# Shaping a minibinder against a 4-vinyl reductase domain protein

The target, a 4-vinyl reductase (4VR) domain-containing protein from TACK group archaea: MSERGSGINKDWVNAVLYDLLKVVYDGFGGASKFRCCIVGRGLLKDLVEKLNLDFSNLAIPEAAKRVLEALKAIGVIGGGDVALSDVVLDLRIHDCVHLPVQKRVKESKMPSFVCLCANLCLGLIEERFGLDTELIEINQEGGTCHIRAMLFKWD

The starting 67-residue minibinder: GSAFEKLMKRMKEIDKSGGKGLTPEEVEEIQDEFSEVALEEELSAEERQEFPKQYKRFKEIVLKKFQ

Predicted complex (target, then binder):
């Protein structure tokens, strides 16, 4: 536990993130989701390397769950659950460090269009399983973010 | 379902025009319609194959229009 004046103020970092999201939304409106689907995917490679993650012989939900467990291990989230029904991927992400940003976005009547945790999972799925993905919905209920995405297989 | 059919009709109009006149607000409305179908509708096998194609087409139109 860091002393107060010696560390980064997480409320400040989240406020900066919110301000950036508002700038993006003011510029692109509904297109913001399509522009931001790749935000954070470069971090996937760093996460895999740092924690020596292995996705061999995992089905899609298990691979996505492993990403969430890695995020939990480094303190980004309190936990997460994955379900896949047909082509809809459901992520339930508990106690994400960015939950206050998502709540502020909703309070401001702006749709949620970015979830870094979801983008990491979707980036893994695209890279490892050769599928296209699309983020459909980001919602919050209490301390949980509920993300729904569609997985595409074209051939 | 009827929500799927309404969405496909709207997509036909947008596809014909290439997104001409499409506003950012309309993009949000259509995104919500896609979300409703994806989350609430029970789709037939044919509809399940068509839905992702239409979503990808919508994304292509939006990204081209709002570059």
């Amino acid at each position: 536990m860091s002393e107060r004046g010696s560390g980064i103020n997480k409320d400040w970092v989240n406020a900066v993130l919110y301000d950036l999201l508002k700038v993006v939304y003011d510029g692109f409106g509904g297109a913001s989701k399509f522009r931001c689907c790749i935000v954070g995917r470069g971090l996937l490679k760093d996460l895999v390397e740092k924690l020596n993650l292995d996705f061999s012989n995992l089905a899609i939900p298990e691979a996505a769950k492993r990403v969430l467990e890695a995020l939990k291990a480094i303190g980004v989230i309190g936990g997460g659950d994955v379900a896949l029904s047909d082509v809809v991927l459901d992520l339930r992400i508990h106690d994400c460090v960015h939950l206050p940003v998502q709540k502020r976005v909703k309070e401001s009547k702006m749709p949620s269009f970015v979830c870094l945790c979801a983008n990491l999972c979707l980036g893994l799925i695209e890279e490892r399983f050769g599928l296209d993905t699309e983020l459909i919905e980001i919602n919050q209920e209490g301390g949980t973010c509920h993300i729904r995405a569609m997985l595409f297989k074209w051939d | 379902g009827s929500a799927f059919e309404k969405l496909m009709k709207r997509m036909k109009e947008i596809d014909k025009s290439g997104g001409k006149g499409l506003t950012p607000e309309e993009v949000e409305e259509i995104q919500d319609e896609f979300s409703e179908v994806a989350l609430e509708e029970e789709l037939s096998a044919e509809e399940r194959q068509e839905f992702p194609k239409q979503y990808k087409r919508f994304k292509e139109i939006v990204l081209k229009k709002f570059q």

The target site spans a helical region around Gly30 and Phe34, strands bearing Glu134 and Met150, and a tail containing Trp154. The binder meets it with helices 2 and 3. All structures and effects on binding are computed, not measured. Mutations are always in the binder, each made on the best design so far, the incumbent.

## Mutant 1

Do phenylalanine in place of Pro52 and arginine in place of Tyr55 help or hinder binding?

Neither, by prediction, so the incumbent stays. On helix 3, Phe52 trades target Trp154 for Val87 and Met150. Arg55 forms a salt bridge with target Glu134 but approaches the target's positive Lys33, so attraction and repulsion may cancel.

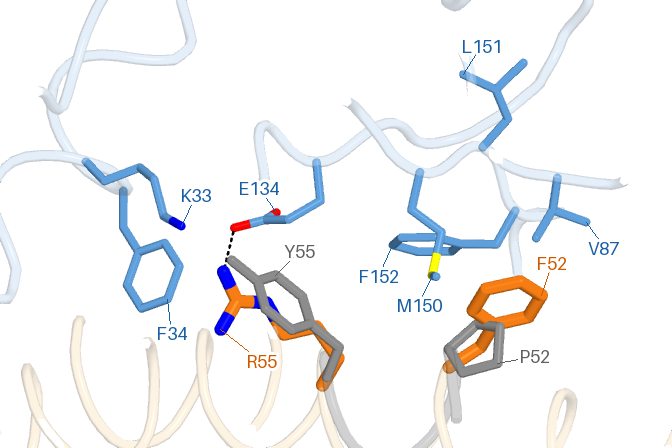
Phe52 and Arg55 (orange) replace the old side chains (gray) near target Lys33, Glu134 and Met150 (blue). Each close-up shows one of several predicted models, with close polar atoms joined by dashes; only those that persist from model to model count as bonds in the text.

## Mutant 2

What affinity change is expected from threonine in place of Phe51 and asparagine in place of Tyr55?

A large decrease, with no reliable bound structure. The original rings cover target Met150, Phe34 and Phe152, a greasy surface that small polar side chains probably shield poorly.

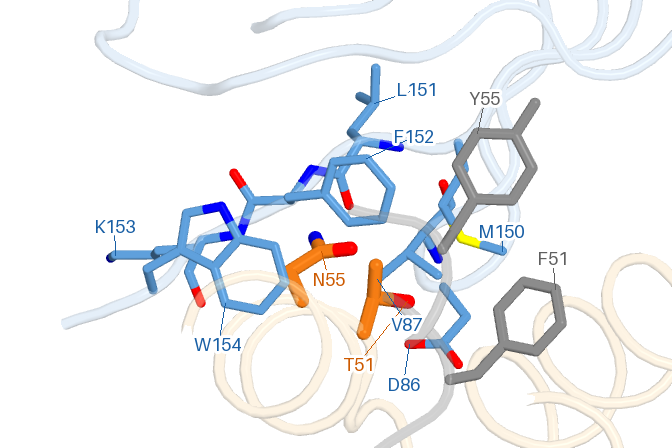
Thr51 and Asn55 are overlaid on the earlier pose near target Met150 and Phe152.

## Mutant 3

Do glutamine in place of Glu28 and valine in place of Lys59 leave binding unchanged?

No, predicted binding falls, and the binder's placement becomes uncertain. Glu28 hydrogen-bonds to target Tyr25, and Lys59 pairs with target Glu134. Valine cannot supply that charge, though either mutation could be responsible.

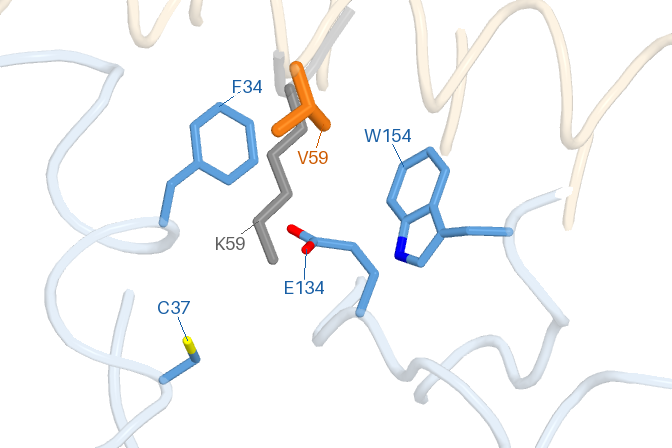
Valine replaces Lys59 near target Phe34 and Glu134.

## Mutant 4

Do valine in place of Tyr55 and tyrosine in place of Leu63 enhance affinity over the incumbent?

No, expected affinity is diminished. Both original residues rest against target Phe34, so reshaping them may spoil the fit around that ring, but no trustworthy structure emerges to show it.

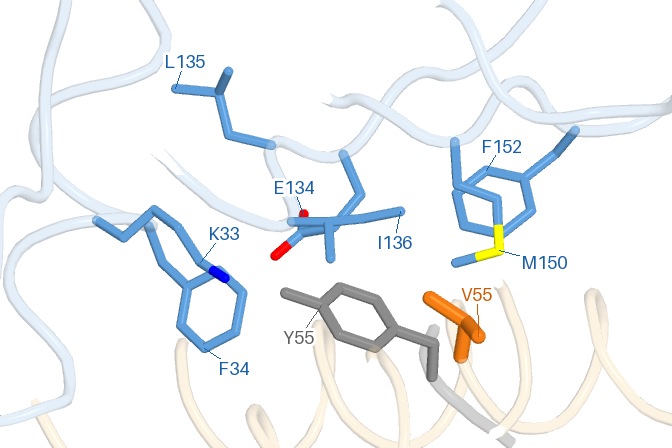
Valine replaces Tyr55 near target Phe34, Glu134 and Phe152.

## Mutant 5

Does asparagine in place of both Pro24 and Lys53 weaken or strengthen the grip?

It strengthens the predicted grip, and both mutations carry forward. On helix 2, Pro24 only grazes the target, whereas Asn24 lies against target Gly29 and hydrogen-bonds to the Gly30 backbone. Position 53 loses its contact with target Trp154. The new bond is a plausible cause, though neither mutation is tested alone.

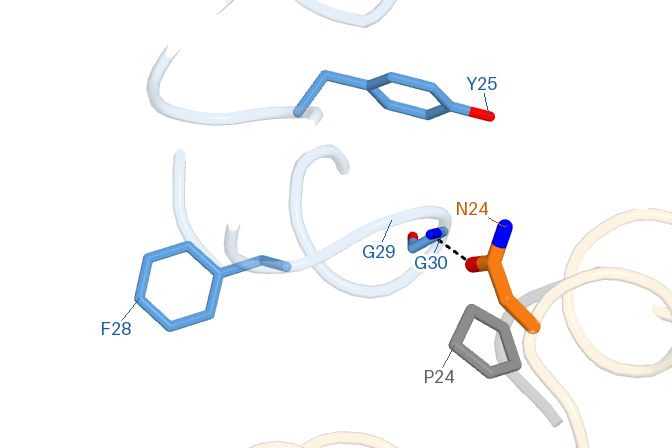
Asparagine replaces Pro24 near target Gly29 and Gly30.

## Mutant 6

With glycine in place of Pro52 and arginine in place of Lys59, does the binder hold on differently?

Not really, as modelled, and neither is kept. Arginine preserves the salt bridge to target Glu134 and the packing against target Phe34, while glycine gives up most of proline's contact with target Phe152.

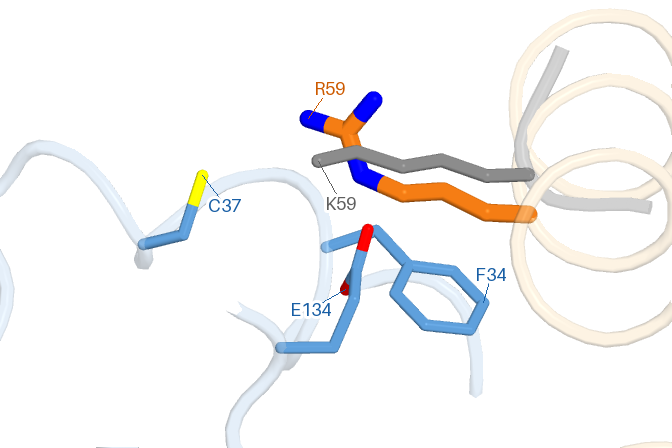
Arginine replaces Lys59 near target Phe34 and Glu134.

## Mutant 7

What is the verdict on valine in place of Leu39 and glycine in place of Arg48?

A predicted hindrance. The shorter valine still reaches target Arg148 but misses Ile136 and Glu137. Glycine removes the salt bridge to target Asp86 and may also loosen helix 3.

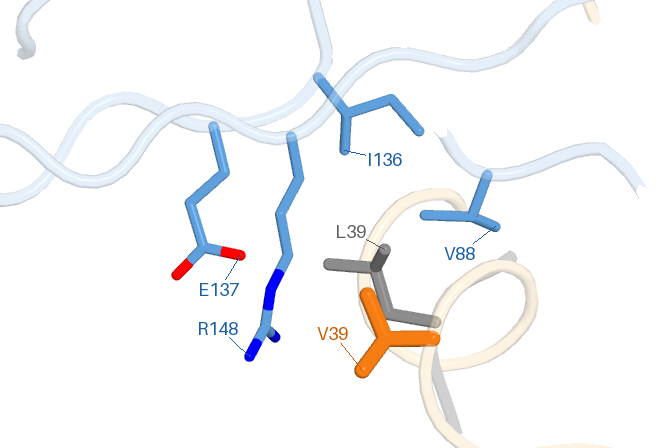
Valine replaces Leu39 near target Ile136, Glu137 and Arg148.

## Mutant 8

How is affinity expected to change with alanine in place of Ser35 and leucine in place of Glu60?

Hardly at all, so the incumbent stands. Position 35 only brushes target Ile136 with either side chain, and position 60 makes no lasting contact, leaving little apparently at stake.

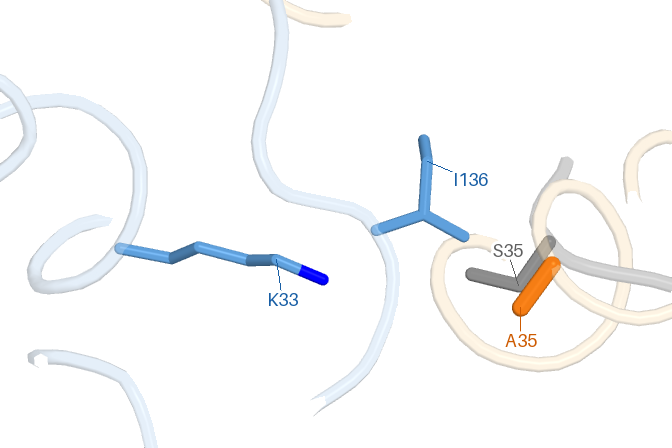
Alanine replaces Ser35 near target Lys33 and Ile136.

## Mutant 9

Is binding unchanged with asparagine in place of Gln31 and glycine in place of Pro52?

No, computed binding rises, making this the incumbent. Asn31 keeps the hydrogen bond to the target's Gly30 backbone but no longer leans on target Phe34, and Gly52 scarcely reaches target Phe152.

The binder's own Phe34 now meets target Glu134 and Met150, and its Ser35 meets target Ile136, although its Asn24 loses its hydrogen bond. The shorter amide at 31 may let helix 2 settle against the strands.

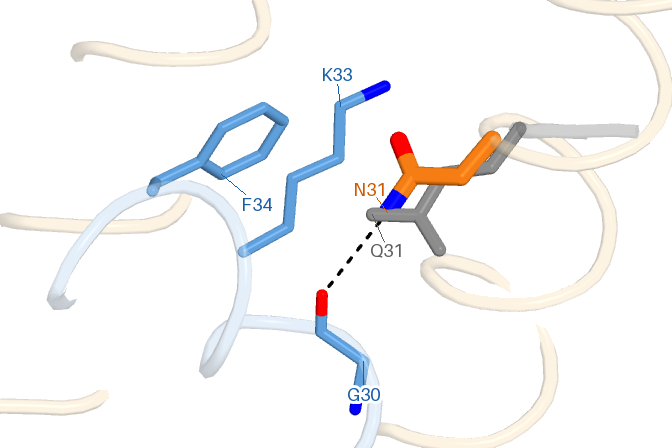
Asparagine replaces Gln31 near target Gly30, Lys33 and Phe34.

## Mutant 10

Is affinity enhanced by lysine in place of Asn24 and leucine in place of Glu60?

Yes, predicted affinity improves, and both join the incumbent. Where Asn24 now only skims the surface, the longer lysine hydrogen-bonds to the target's Gly27 backbone and lies along its Phe28. Leu60 grazes target Trp154, which binder Arg57 now contacts. Either end of the interface could contribute.

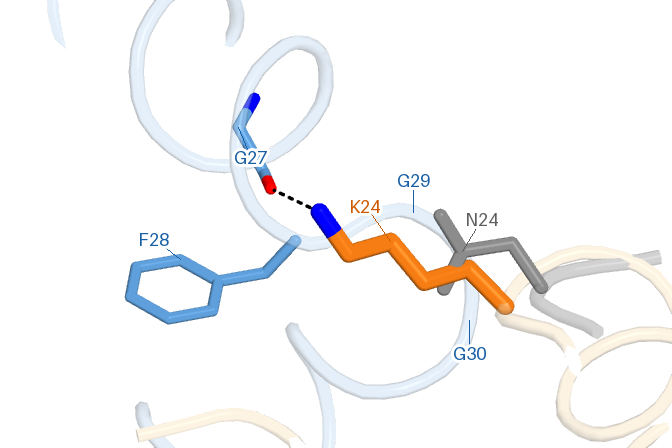
Lysine replaces Asn24 near target Gly27 and Phe28.

## Mutant 11

Do leucine in place of Ala38 and tryptophan in place of Asn53 loosen or tighten the grip?

They loosen the modelled grip. Leu38 adds contact with target Met150, and Trp53 with target Phe152. However, Asn53 by now hydrogen-bonds to the target backbone at Lys153 and Asp155, and tryptophan keeps only the former. Binder Phe51 also leaves target Met150, suggesting that added bulk displaces existing packing.

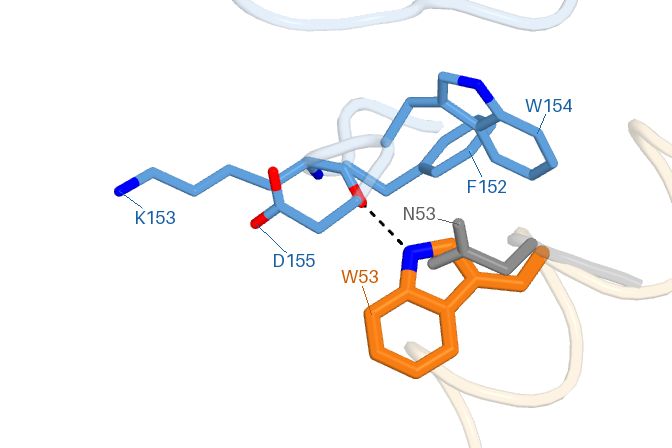
Tryptophan replaces Asn53 near target Lys153, Trp154 and Asp155.

## Mutant 12

If we put glutamine in place of Asn31 and arginine in place of Lys59, does the hold change?

Yes, it is predicted to weaken greatly. The bonds to target Gly30 and Glu134 survive, while binder Phe34 loses target Ile136 and binder Arg57 loses target Trp154. Since mutant 6 tolerates Arg59, suspicion falls on the longer glutamine, but the contacts hardly explain so large a drop.

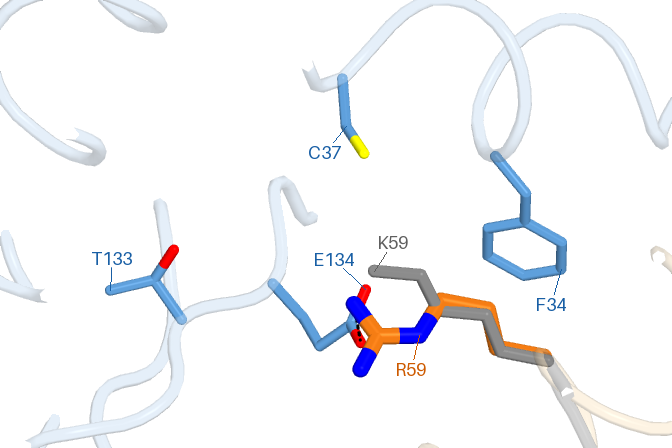
Arginine replaces Lys59 near target Phe34, Thr133 and Glu134.

## Mutant 13

Is tyrosine in place of both Glu28 and Leu39 a help, a hindrance or neither?

A severe hindrance, by prediction. Tyr28 touches target Lys33 and Pro111 but forfeits the hydrogen bond to target Tyr25, and Tyr39 loses target Ile136 and Glu137. Binder Phe34 also leaves the strands, as though the bulky rings prop helix 2 away.

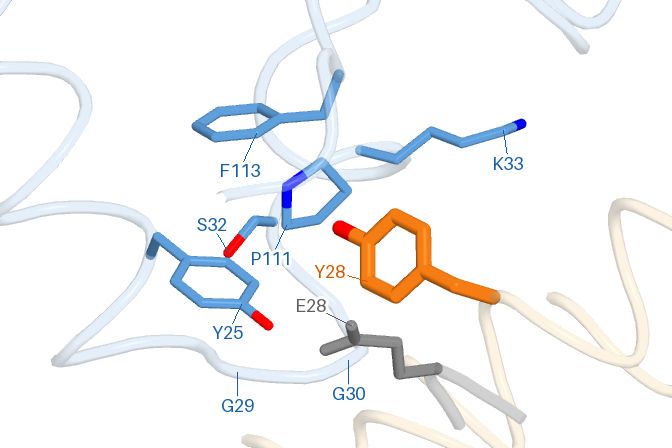
Tyrosine replaces Glu28 near target Tyr25, Lys33 and Pro111.

## Mutant 14

What happens to expected affinity with tryptophan in place of Lys24 and glutamate in place of Asn31?

It falls sharply in the prediction. Both side chains still touch the target, but the hydrogen bonds to its Gly27 and Gly30 backbone disappear. Glutamate cannot donate to a backbone carbonyl, and packing alone seems a poor substitute here.

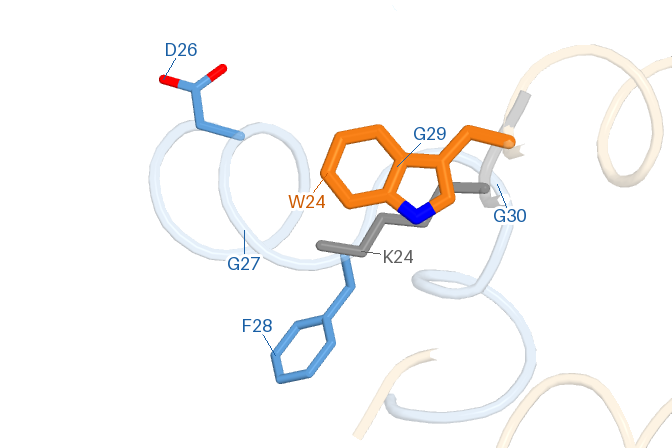
Tryptophan replaces Lys24 near target Gly27, Phe28 and Gly29.

## Mutant 15

Do isoleucine in place of Leu39 and leucine in place of Arg57 leave binding as it is?

No, computed binding drops steeply. Isoleucine, branched nearer the backbone, misses target Ile136 and Glu137, while Leu57 loses target Trp154. Binder Phe34 again leaves the strands, hinting that leucine's shape at 39 helps seat helix 2.

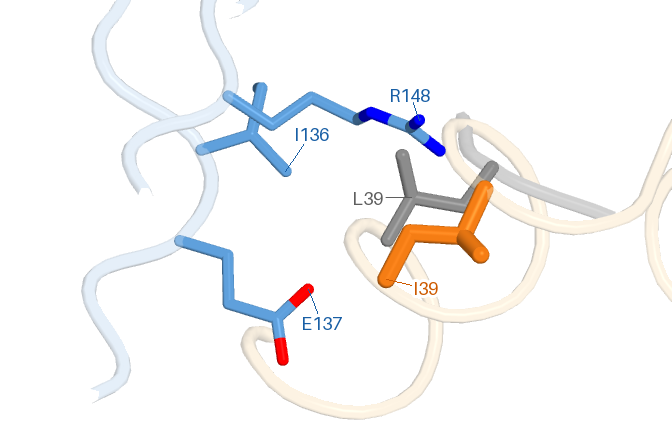
Isoleucine replaces Leu39 near target Ile136, Glu137 and Arg148.

## Mutant 16

Do arginine in place of Asn53 and tyrosine in place of Phe58 raise affinity above the incumbent's?

No, predicted affinity is comparable, and neither is adopted. Arg53 keeps target Trp154 but drops the backbone hydrogen bonds, and Tyr58 still meets target Phe34. New packing, including binder Phe34 against target Phe152, may compensate.

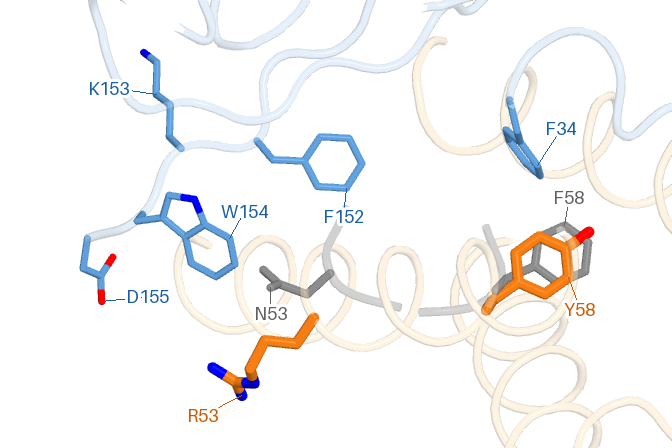
Arg53 and Tyr58 replace asparagine and phenylalanine near target Trp154 and Phe34.

## What does this target want?

The best design is mutant 10, predicted to bind far better than the starting design. It carries the mutations to Lys24, Asn31, Gly52, Asn53 and Leu60.

Its sequence: GSAFEKLMKRMKEIDKSGGKGLTKEEVEEINDEFSEVALEEELSAEERQEFGNQYKRFKLIVLKKFQ

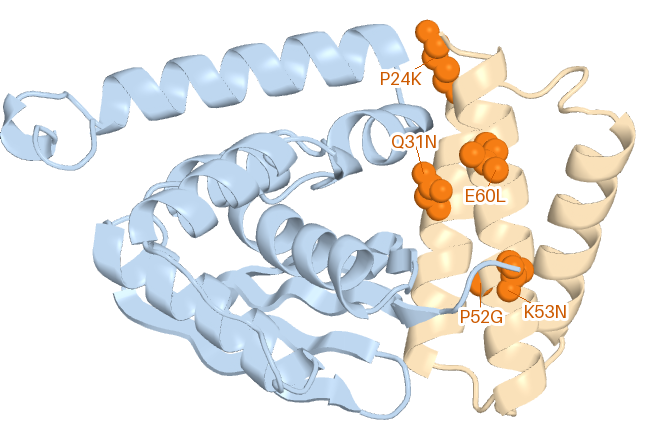
The final complex shows the target in pale blue, the binder in pale orange and the changed side chains as orange spheres.

On helix 2, the predictions favor hydrogen-bond donors facing the target's glycine-rich stretch: a long lysine at 24 and a short amide at 31. Nearby, binder Glu28 bonds to target Tyr25, while binder Phe34, Ala38 and Leu39 fit around target Ile136.

On helix 3, they favor aromatic rings at 51, 55 and 58 and aliphatic side chains at 62 and 63, covering target Met150 and Phe34. Positive charges at 48 and 59 pair with target Asp86 and Glu134, and binder Asn53 and Arg57 engage the target's tail.

Because mutations come in pairs, individual preferences remain inferences. The predictions argue against shrinking the rings at 51 and 55, removing those salt bridges, lengthening residue 31, or exchanging Leu39 for a beta-branched or aromatic residue. Added bulk fares poorly when it costs existing hydrogen bonds and packing.